# A nanobody against a beta-galactosidase C-terminal domain

An exposed beta sheet poses two chemical problems at once. Its nonpolar side chains need covering by groups of matching shape, while its backbone edges and charged residues need partners to replace the water they lose. The site here, on a beta-galactosidase C-terminal domain-containing protein from Planctomycetota, combined such strands with neighboring loops.

Target sequence: MIEEGTWAWLEIGESDLFAGPLPESVACSAFANRELYLVLANYGQAPASVETSGKYVPVAEPSAAGATRWDLEARSLRILRRCDV

Starting nanobody sequence: QVQLVETGGGLVQAGGSLRLSCAASGRIFSDIIIAWFRQAPGTEREFVALIIYEVITFYADSVKGRFVISRDNDKNMAYLQMNSLKSEDTAIYYCGASEEPSSEFSLDPDSFDYWGQGTQVTVSS

Structure prediction before any mutation:
């Protein structure tokens, strides 16, 4: 379950969330309340990869090992929660 | 089961605006993904916008900055505000819904479980 974020996380730019520029076909949304969440969407026709600055887990798999590299299939999205706080 | 009905389509001049509505009935709302797709003659259904949990929104590049998706879970309604319309926006617009997302969710139409009948939007120049 994701709750509505707070104003504090609206000040975080993409350069603070990712190790480099996002691929052109990838967009992100970030929001927070007690936790930081990312949604990564690949609008492109080919797979894309994204490197985050911190570790995240999928929200549907909270017991997964945290990762910083996220592969996105064509025309897909992932919902992630920050886990290295 | 979820049933979806689109309204609000019509004829509008280029540069104009329309607001589409998607009324939903049956099971509820707060946990499903709502999306708008569109289909012009001779093409595949094309993703337009989606909304998850009232806060997470994504748009196709072709509509970003012009269209705004929203939802009102108390009324079981989703909306697509379409501004600065262009002739290339002419299409039948479909509201689609999918139950709770997995860790990776496809934006292809095959990932959506429920569809409305569609509403025609025609943009004249």
């Amino acid at each position: 379950m994701i709750e509505e974020g707070t104003w504090a996380w609206l000040e975080i730019g993409e350069s603070d969330l990712f190790a480099g520029p996002l691929p052109e076909s990838v967009a992100c949304s970030a929001f927070a309340n007690r936790e930081l969440y990312l949604v990564l969407a690949n609008y492109g026709q080919a797979p894309a990869s994204v490197e985050t600055s911190g570790k995240y887990v999928p929200v549907a798999e909270p017991s997964a090992a945290g990762a910083t590299r996220w592969d996105l299939e064509a025309r897909s999205l992932r919902i992630l929660r920050r886990c290295d706080v | 089961q979820v049933q979806l009905v689109e309204t609000g389509g019509g004829l509008v001049q280029a540069g104009g605006s329309l607001r589409l509505s998607c009324a939903a009935s049956g099971r509820i709302f707060s946990d499903i993904i709502i999306a708008w797709f569109r289909q012009a003659p001779g093409t595949e259904r094309e993703f337009v916008a989606l909304i998850i949990y009232e806060v997470i929104t994504f748009y196709a590049d072709s509509v970003k900055g012009r269209f705004v998706i929203s939802r009102d879970n108390d009324k079981n309604m989703a909306y697509l505000q379409m501004n600065s319309l262009k002739s290339e926006d002419t299409a039948i617009y479909y509201c689609g819904a999918s139950e709770e997302p997995s860790s990776e969710f496809s934006l292809d139409p095959d990932s959506f479980d429920y569809w409305g009948q569609g509403t025609q939007v025609t943009v004249s120049s």

All structures and binding effects described here were computational predictions, assessed at the interface rather than measured. Residues are numbered sequentially along each chain, not by an antibody scheme.

The starting nanobody relied mainly on two loops. CDR2 covered a largely nonpolar patch that included target Phe31, Val39, Tyr43 and Leu77. CDR3 ran alongside the target strand from Arg75 to Arg78, forming backbone hydrogen bonds and two salt bridges. Each variant was made from the working design, the best so far, and compared with it. Swaps always refer to binder residues.

## The surface around target Tyr43 and Leu77

When Leu107Ile was introduced into CDR3, predicted binding held steady. Leucine had packed against target Tyr43, Arg75 and Ser76, with a backbone hydrogen bond to Arg75. Isoleucine lay against Tyr43 and Leu77 and lacked that bond, but binder Ser106 now bonded to the Arg75 backbone, perhaps compensating. The working design kept leucine.

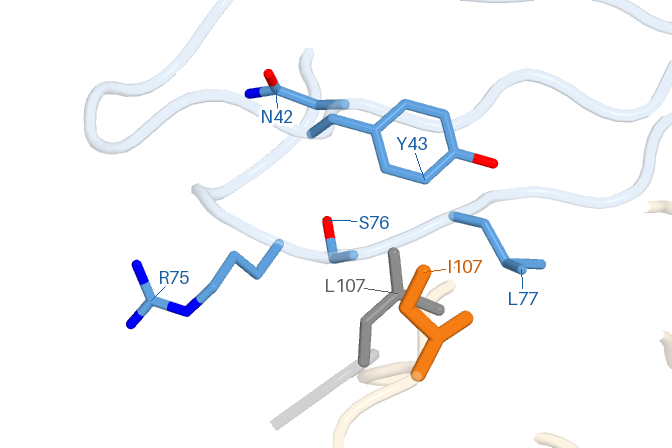
Leu107Ile near target Tyr43, Arg75 and Leu77, with the old side chain gray, the new one orange and target residues blue. Here and below, any dashes link polar atoms that lie close in one sampled model; the text counts only contacts that most of the models share.

After Tyr53Glu and Phe58Tyr, both in CDR2, predicted affinity was reduced. Tyr53 had rested on target Ile2, and Phe58 on Ala27, Val39, Ala41 and Tyr43. The variant could not be placed reliably on the target. A charge or an added hydroxyl could each be costly against nonpolar neighbors, but the two effects were not separated. Neither swap was kept.

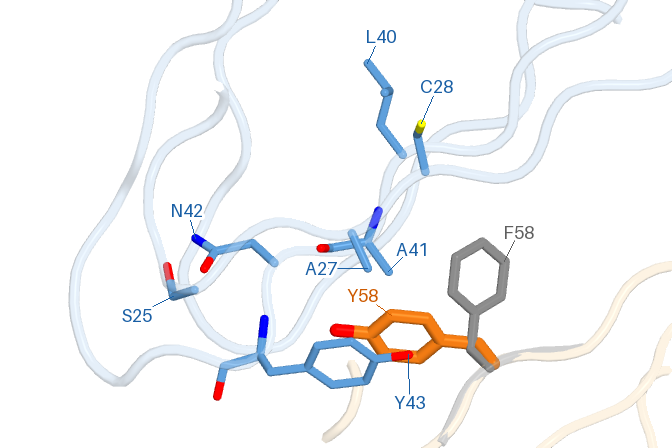
Phe58Tyr laid onto the earlier design's pose, near target Ala27, Ala41 and Tyr43.

Leu50Val, in CDR2, was binding-neutral in the model. Leucine had only grazed target Leu77, and the shorter valine made no consistent contact, while binder Leu107 gained packing against Leu77. Position 50 apparently had little to lose, and the working design stayed as it was.

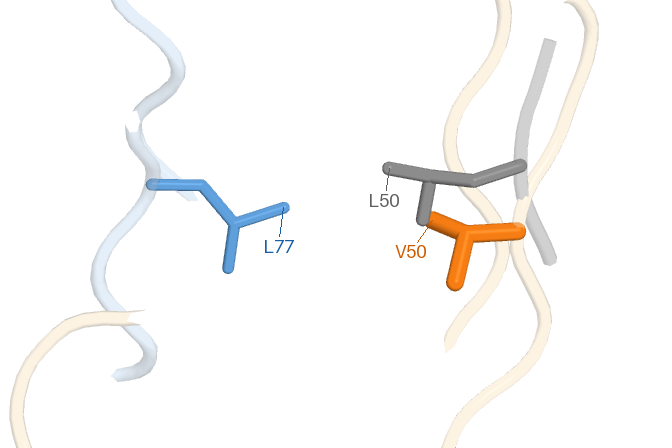
Leu50Val beside target Leu77.

Given Phe105Tyr and Leu107Asn in CDR3, predicted binding dropped. Phe105 had packed on target Leu77 and paired with its backbone, much as Leu107 had with Arg75. No dependable complex emerged for the variant. Both swaps added polar groups where nonpolar side chains had covered the target, which may explain the loss, and both were discarded.

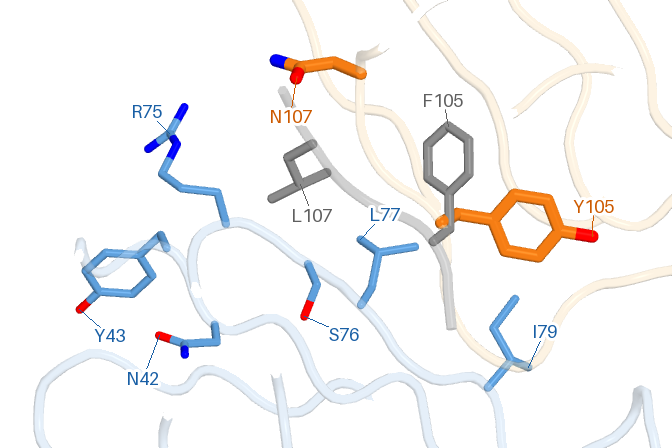
Phe105Tyr and Leu107Asn near target Tyr43, Arg75, Leu77 and Ile79.

## The strand from target Arg75 to Ile79 and its neighbors

When Glu104Thr and Phe105Ile were introduced into CDR3, the model showed far tighter binding. Glu104 had formed a salt bridge with target Arg78 and hydrogen bonds to Ser76 and the Glu73 backbone. Threonine made a simpler set of contacts, packing on Glu73 and hydrogen-bonding to Arg78. Ile105 preserved the backbone bond and packing at Leu77 and also reached Ile79.

Elsewhere, binder Tyr53 gained contact with target Val59, and binder Phe58 and Leu107 with Leu77. Isoleucine, which branches at its beta carbon and favors extended backbones, plausibly suited pairing with a strand, although this variant alone could not apportion the credit. It became the working design.

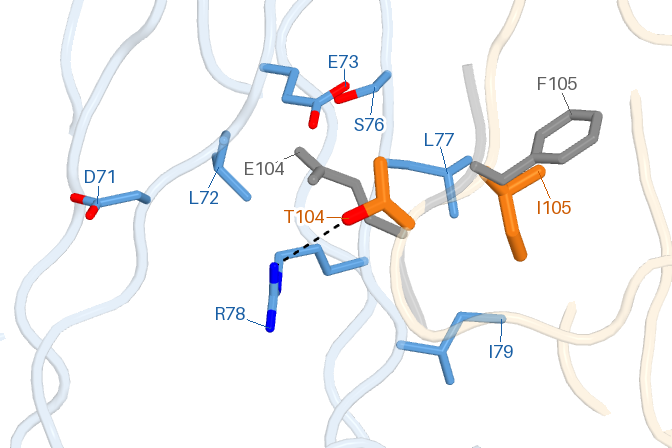
Glu104Thr and Phe105Ile beside target Glu73, Leu77, Arg78 and Ile79.

After Ser103Ala and Ile105Ser in CDR3, computed affinity was greatly reduced. Ser103 had lain against target Pro58, and Ile105 had covered Leu77 and Ile79. The variant had no trustworthy binding geometry. Serine could hardly replace that nonpolar cover, though losing the hydroxyl at 103 may also have mattered. The pair was rejected.

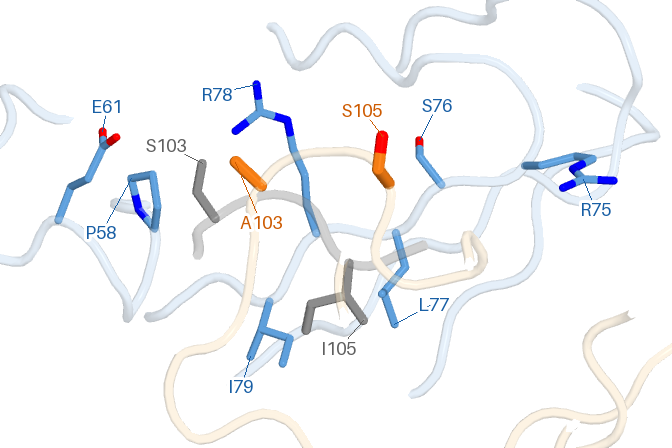
Ser103Ala and Ile105Ser near target Pro58, Glu61, Leu77 and Ile79.

Ile52Thr in CDR2, together with Ile105Leu, was a large loss for predicted binding. Both isoleucines had packed on target Ile79 in the working design. Thr52 only brushed it, and Leu105 kept its packing and backbone bond at Leu77 but no longer reached Ile79. Binder Tyr53 also lost target Val59, and binder Thr104 lost Glu73. Uncovering Ile79 from two sides was a plausible cause, and both isoleucines stayed.

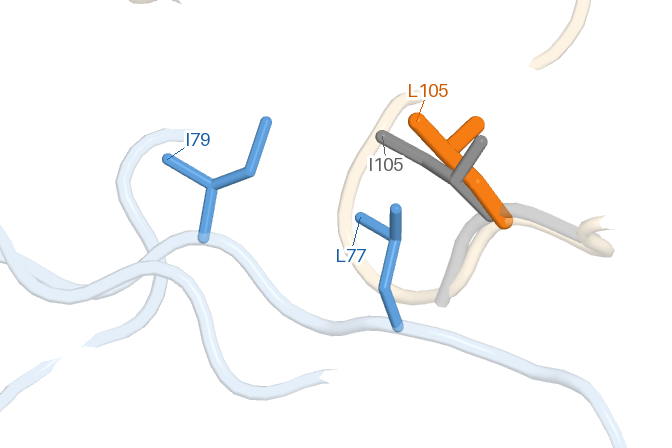
Ile105Leu beside target Leu77 and Ile79.

Given Tyr53Gly in CDR2, modelled binding dropped. The tyrosine ring had rested on target Val59, whereas glycine, with no side chain, made no lasting contact. Binder Thr104 also lost its packing on Glu73. This single swap suggested that the ring supplied useful cover, and tyrosine was retained.

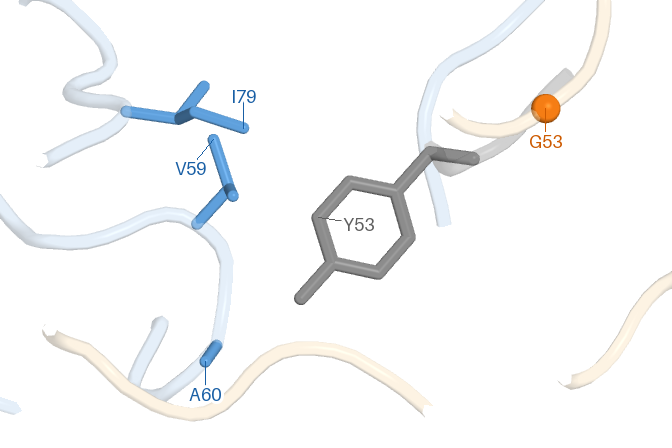
Tyr53Gly near target Val59, Ala60 and Ile79.

When Ile52Val in CDR2 and Asp108Asn in CDR3 were introduced, predicted binding tightened. Valine only skimmed target Ile79, where isoleucine had packed. Asparagine gave up the aspartate's salt bridge and most of its contact with target Arg75. These thinner contacts did not explain the gain, and neither swap could be credited alone. Exposed salt bridges often contribute little, since water solvates both charges well. Both swaps entered the working design.

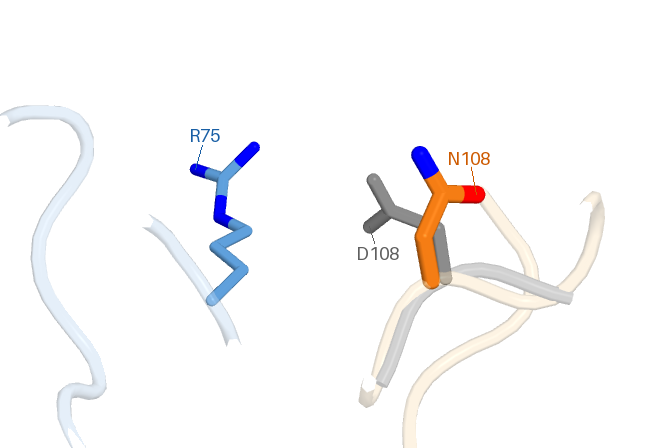
Asp108Asn beside target Arg75.

After Thr57Trp in CDR2 and Ile105Leu in CDR3, predicted affinity was sharply reduced. Thr57 had been in light contact with target Trp9, Phe31 and Val39. Tryptophan packed on Trp9 and Phe31, and binder Ser103 gained a hydrogen bond to target Glu61. Leu105, however, again held Leu77 while missing Ile79. That recurrence suggested that branching position mattered at 105, though the bulky tryptophan could have contributed. Neither swap was adopted.

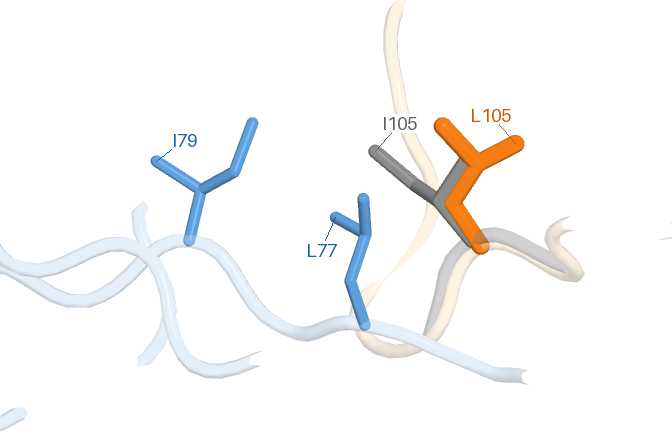
Ile105Leu with target Leu77 and Ile79.

## The loops around target Val59 and Glu73

Tyr53Ala in CDR2, combined with Pro101Thr in CDR3, was a loss for predicted binding. Tyr53 now spanned target Val59 and Ile79, and alanine held neither. Position 101 only grazed target Ala60 with either residue, and a new hydrogen bond from binder Ser103 to target Arg78 did not make up the difference. The earlier glycine result pointed to the missing ring, although removing proline might also have loosened CDR3. The variant was set aside.

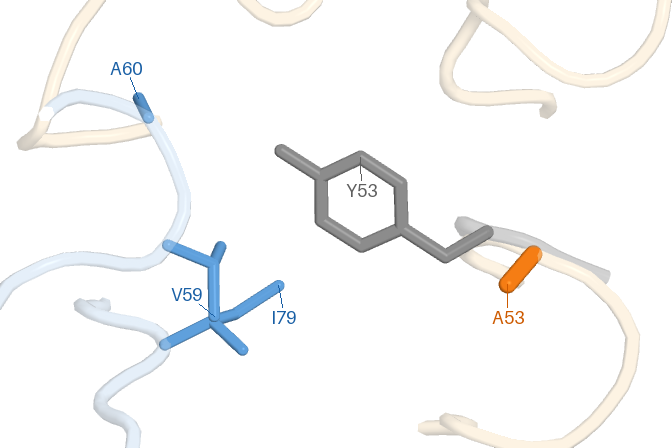
Tyr53Ala near target Val59, Ala60 and Ile79.

Given Thr104Glu, which restored the original CDR3 residue, predicted binding stayed level. Threonine by now made only light contact with target Glu73, Ser76, Leu77 and Arg78. Glutamate recovered its packing, its Arg78 salt bridge and its hydrogen bonds to Ser76 and the Glu73 backbone, but brought its charge close to that of Glu73. Repulsion and desolvation may have cancelled those gains. The result also implied that Phe105Ile had supplied most of the earlier improvement, though the background had since changed. Thr104 remained.

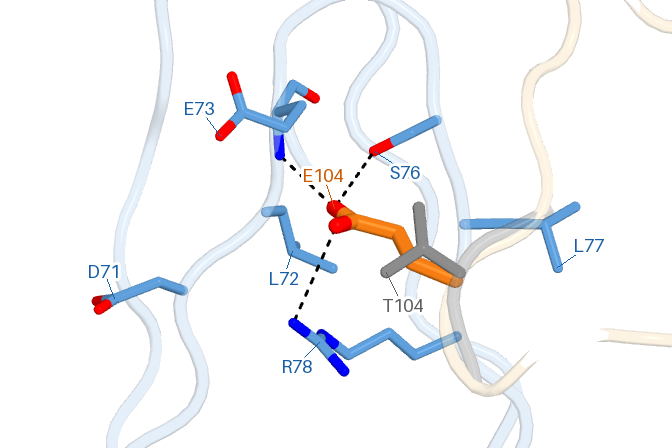
Thr104Glu among target Glu73, Ser76 and Arg78.

When Ser103Met was introduced into CDR3, the model showed far looser binding. Both serine and methionine packed on target Pro58 and Glu61, so the contacts offered no explanation. A long nonpolar chain may have fitted poorly in a place suited to a small hydroxyl beside a carboxylate. Serine was kept.

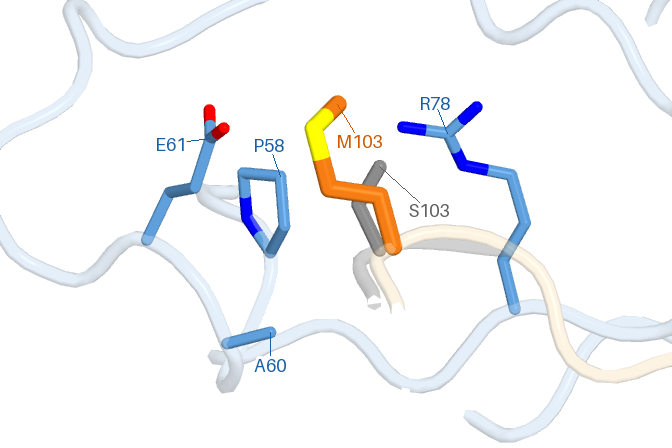
Ser103Met near target Pro58, Glu61 and Arg78.

## The aromatic patch and the adjoining strand

After Val55Phe in CDR2 and Thr104Tyr in CDR3, computed affinity was much reduced. Val55 had packed on target Trp7, and phenylalanine added Tyr37. Tyr104 pressed on target Glu73, Ser76 and Arg78, which threonine had only brushed, while binder Ser103 lost its packing on Glu61. Either ring may have displaced its loop, but the cause was not isolated. Despite its added contacts, the variant was rejected.

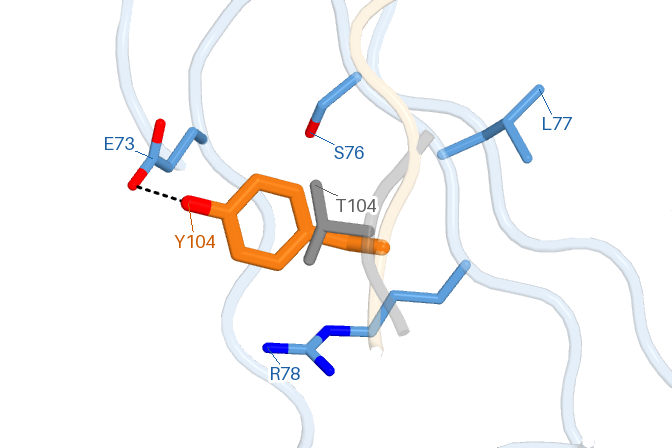
Thr104Tyr against target Glu73, Ser76 and Arg78.

Val55Ile in CDR2, paired with Leu107Asn, was a large loss for predicted binding. Val55 had contacted target Trp7, and Leu107 had packed along Arg75, Ser76 and Leu77 while bonding to the Arg75 backbone. As with the previous Asn107 variant, no reliable complex was found. Since isoleucine had been tolerated at 107, a need for nonpolar character there seemed likely, although a cost from enlarging residue 55 remained possible. The working design was unchanged.

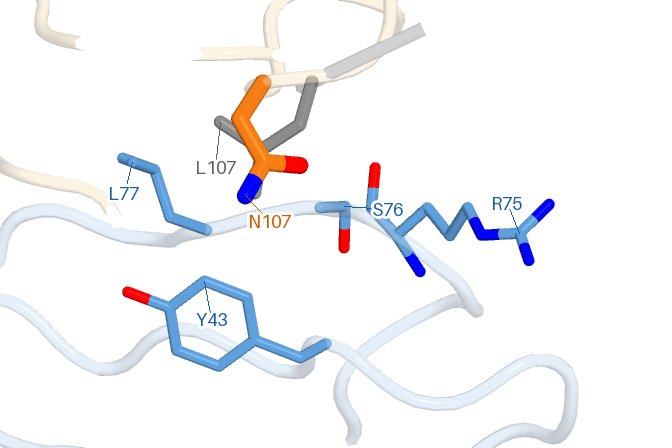
Leu107Asn laid onto the earlier design's pose, near target Tyr43, Arg75, Ser76 and Leu77.

Given Tyr53Gly in the current background, predicted binding dropped again. The ring's contacts with target Val59 and Ile79 vanished, and a new salt bridge between binder framework Lys64 and target Glu11 did not compensate. The agreement across two backgrounds strengthened the case for a large side chain here, and Tyr53 stayed.

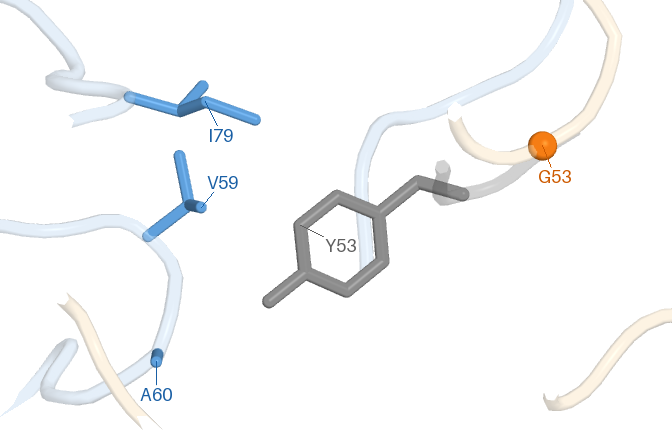
Tyr53Gly with target Val59, Ala60 and Ile79.

When Thr57Pro was introduced into CDR2, the prediction was tighter binding. Threonine had only skimmed target Trp9, Phe31 and Val39, whereas proline packed on Trp7 and hydrogen-bonded to it through the backbone. Binder Val55 gained packing on target Phe31, Lys64 on Trp9, and Asn108 on Arg75. Proline restricts backbone rotation and stacks well on aromatic rings, so it may have held CDR2 in a shape suited to this patch. The variant became the working design.

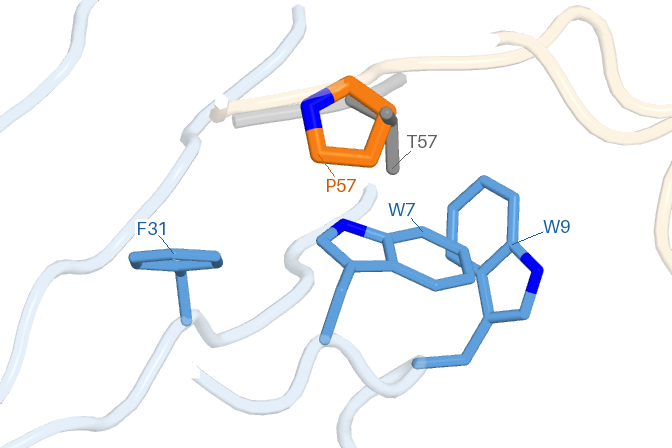
Thr57Pro near target Trp7, Trp9 and Phe31.

After Val55Ser in CDR2 and Ile105Ser in CDR3, predicted affinity was greatly reduced. Val55 had covered target Ile2 and Phe31, while Ile105 had covered Leu77 and Ile79 and paired with the Leu77 backbone. The variant could not be positioned with confidence. Small polar side chains probably left both nonpolar patches poorly covered, though their shares were unknown. Neither swap was kept.

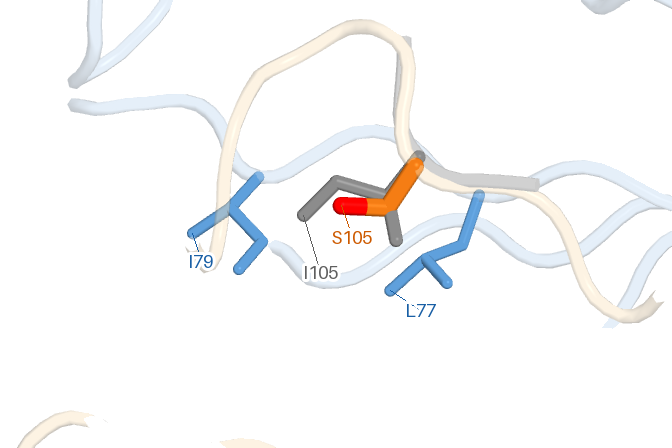
Ile105Ser beside target Leu77 and Ile79.

## The complete interface

The best design overall carried Ile52Val, Thr57Pro, Glu104Thr, Phe105Ile and Asp108Asn. It was predicted to bind far better than the starting nanobody, with a confidently modelled interface.

Final nanobody sequence: QVQLVETGGGLVQAGGSLRLSCAASGRIFSDIIIAWFRQAPGTEREFVALIVYEVIPFYADSVKGRFVISRDNDKNMAYLQMNSLKSEDTAIYYCGASEEPSSTISLNPDSFDYWGQGTQVTVSS

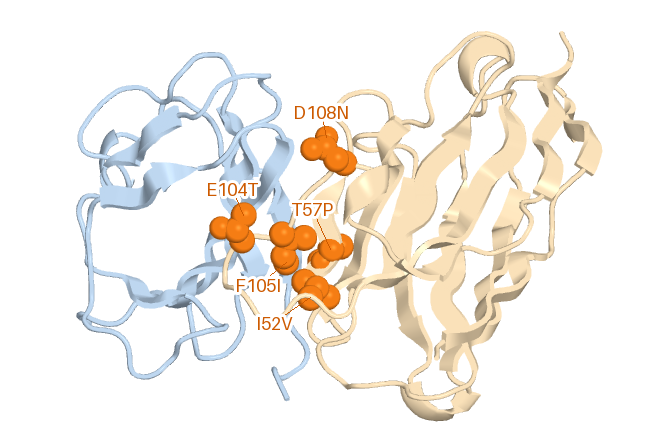
The final complex, with the target pale blue, the binder pale orange and side chains that differ from the start as orange spheres.

The predictions favored a CDR3 paired with the target strand through the backbones of binder residues 105 and 107, with nonpolar side chains at both. Isoleucine suited 105, where it covered target Leu77 and Ile79, and either leucine or isoleucine served at 107. Position 103 did better with serine than methionine, while 104 accepted threonine or glutamate. The salt bridges to target Arg75 and Arg78 appeared dispensable.

In CDR2, the predictions favored a large ring at 53 over target Val59 and Ile79, and proline at 57 against Trp7. Val52, Val55, Ile56 and Phe58 completed the nonpolar cover, although their individual contributions were not isolated.

The clearest things to avoid were stripping the side chain from 53 and placing methionine at 103. Evidence from paired swaps also argued against leucine or serine at 105, asparagine at 107, and new aromatic bulk at 55, 57 or 104. On this target, the models favored nonpolar side chains of the proper shape over simply adding contacts.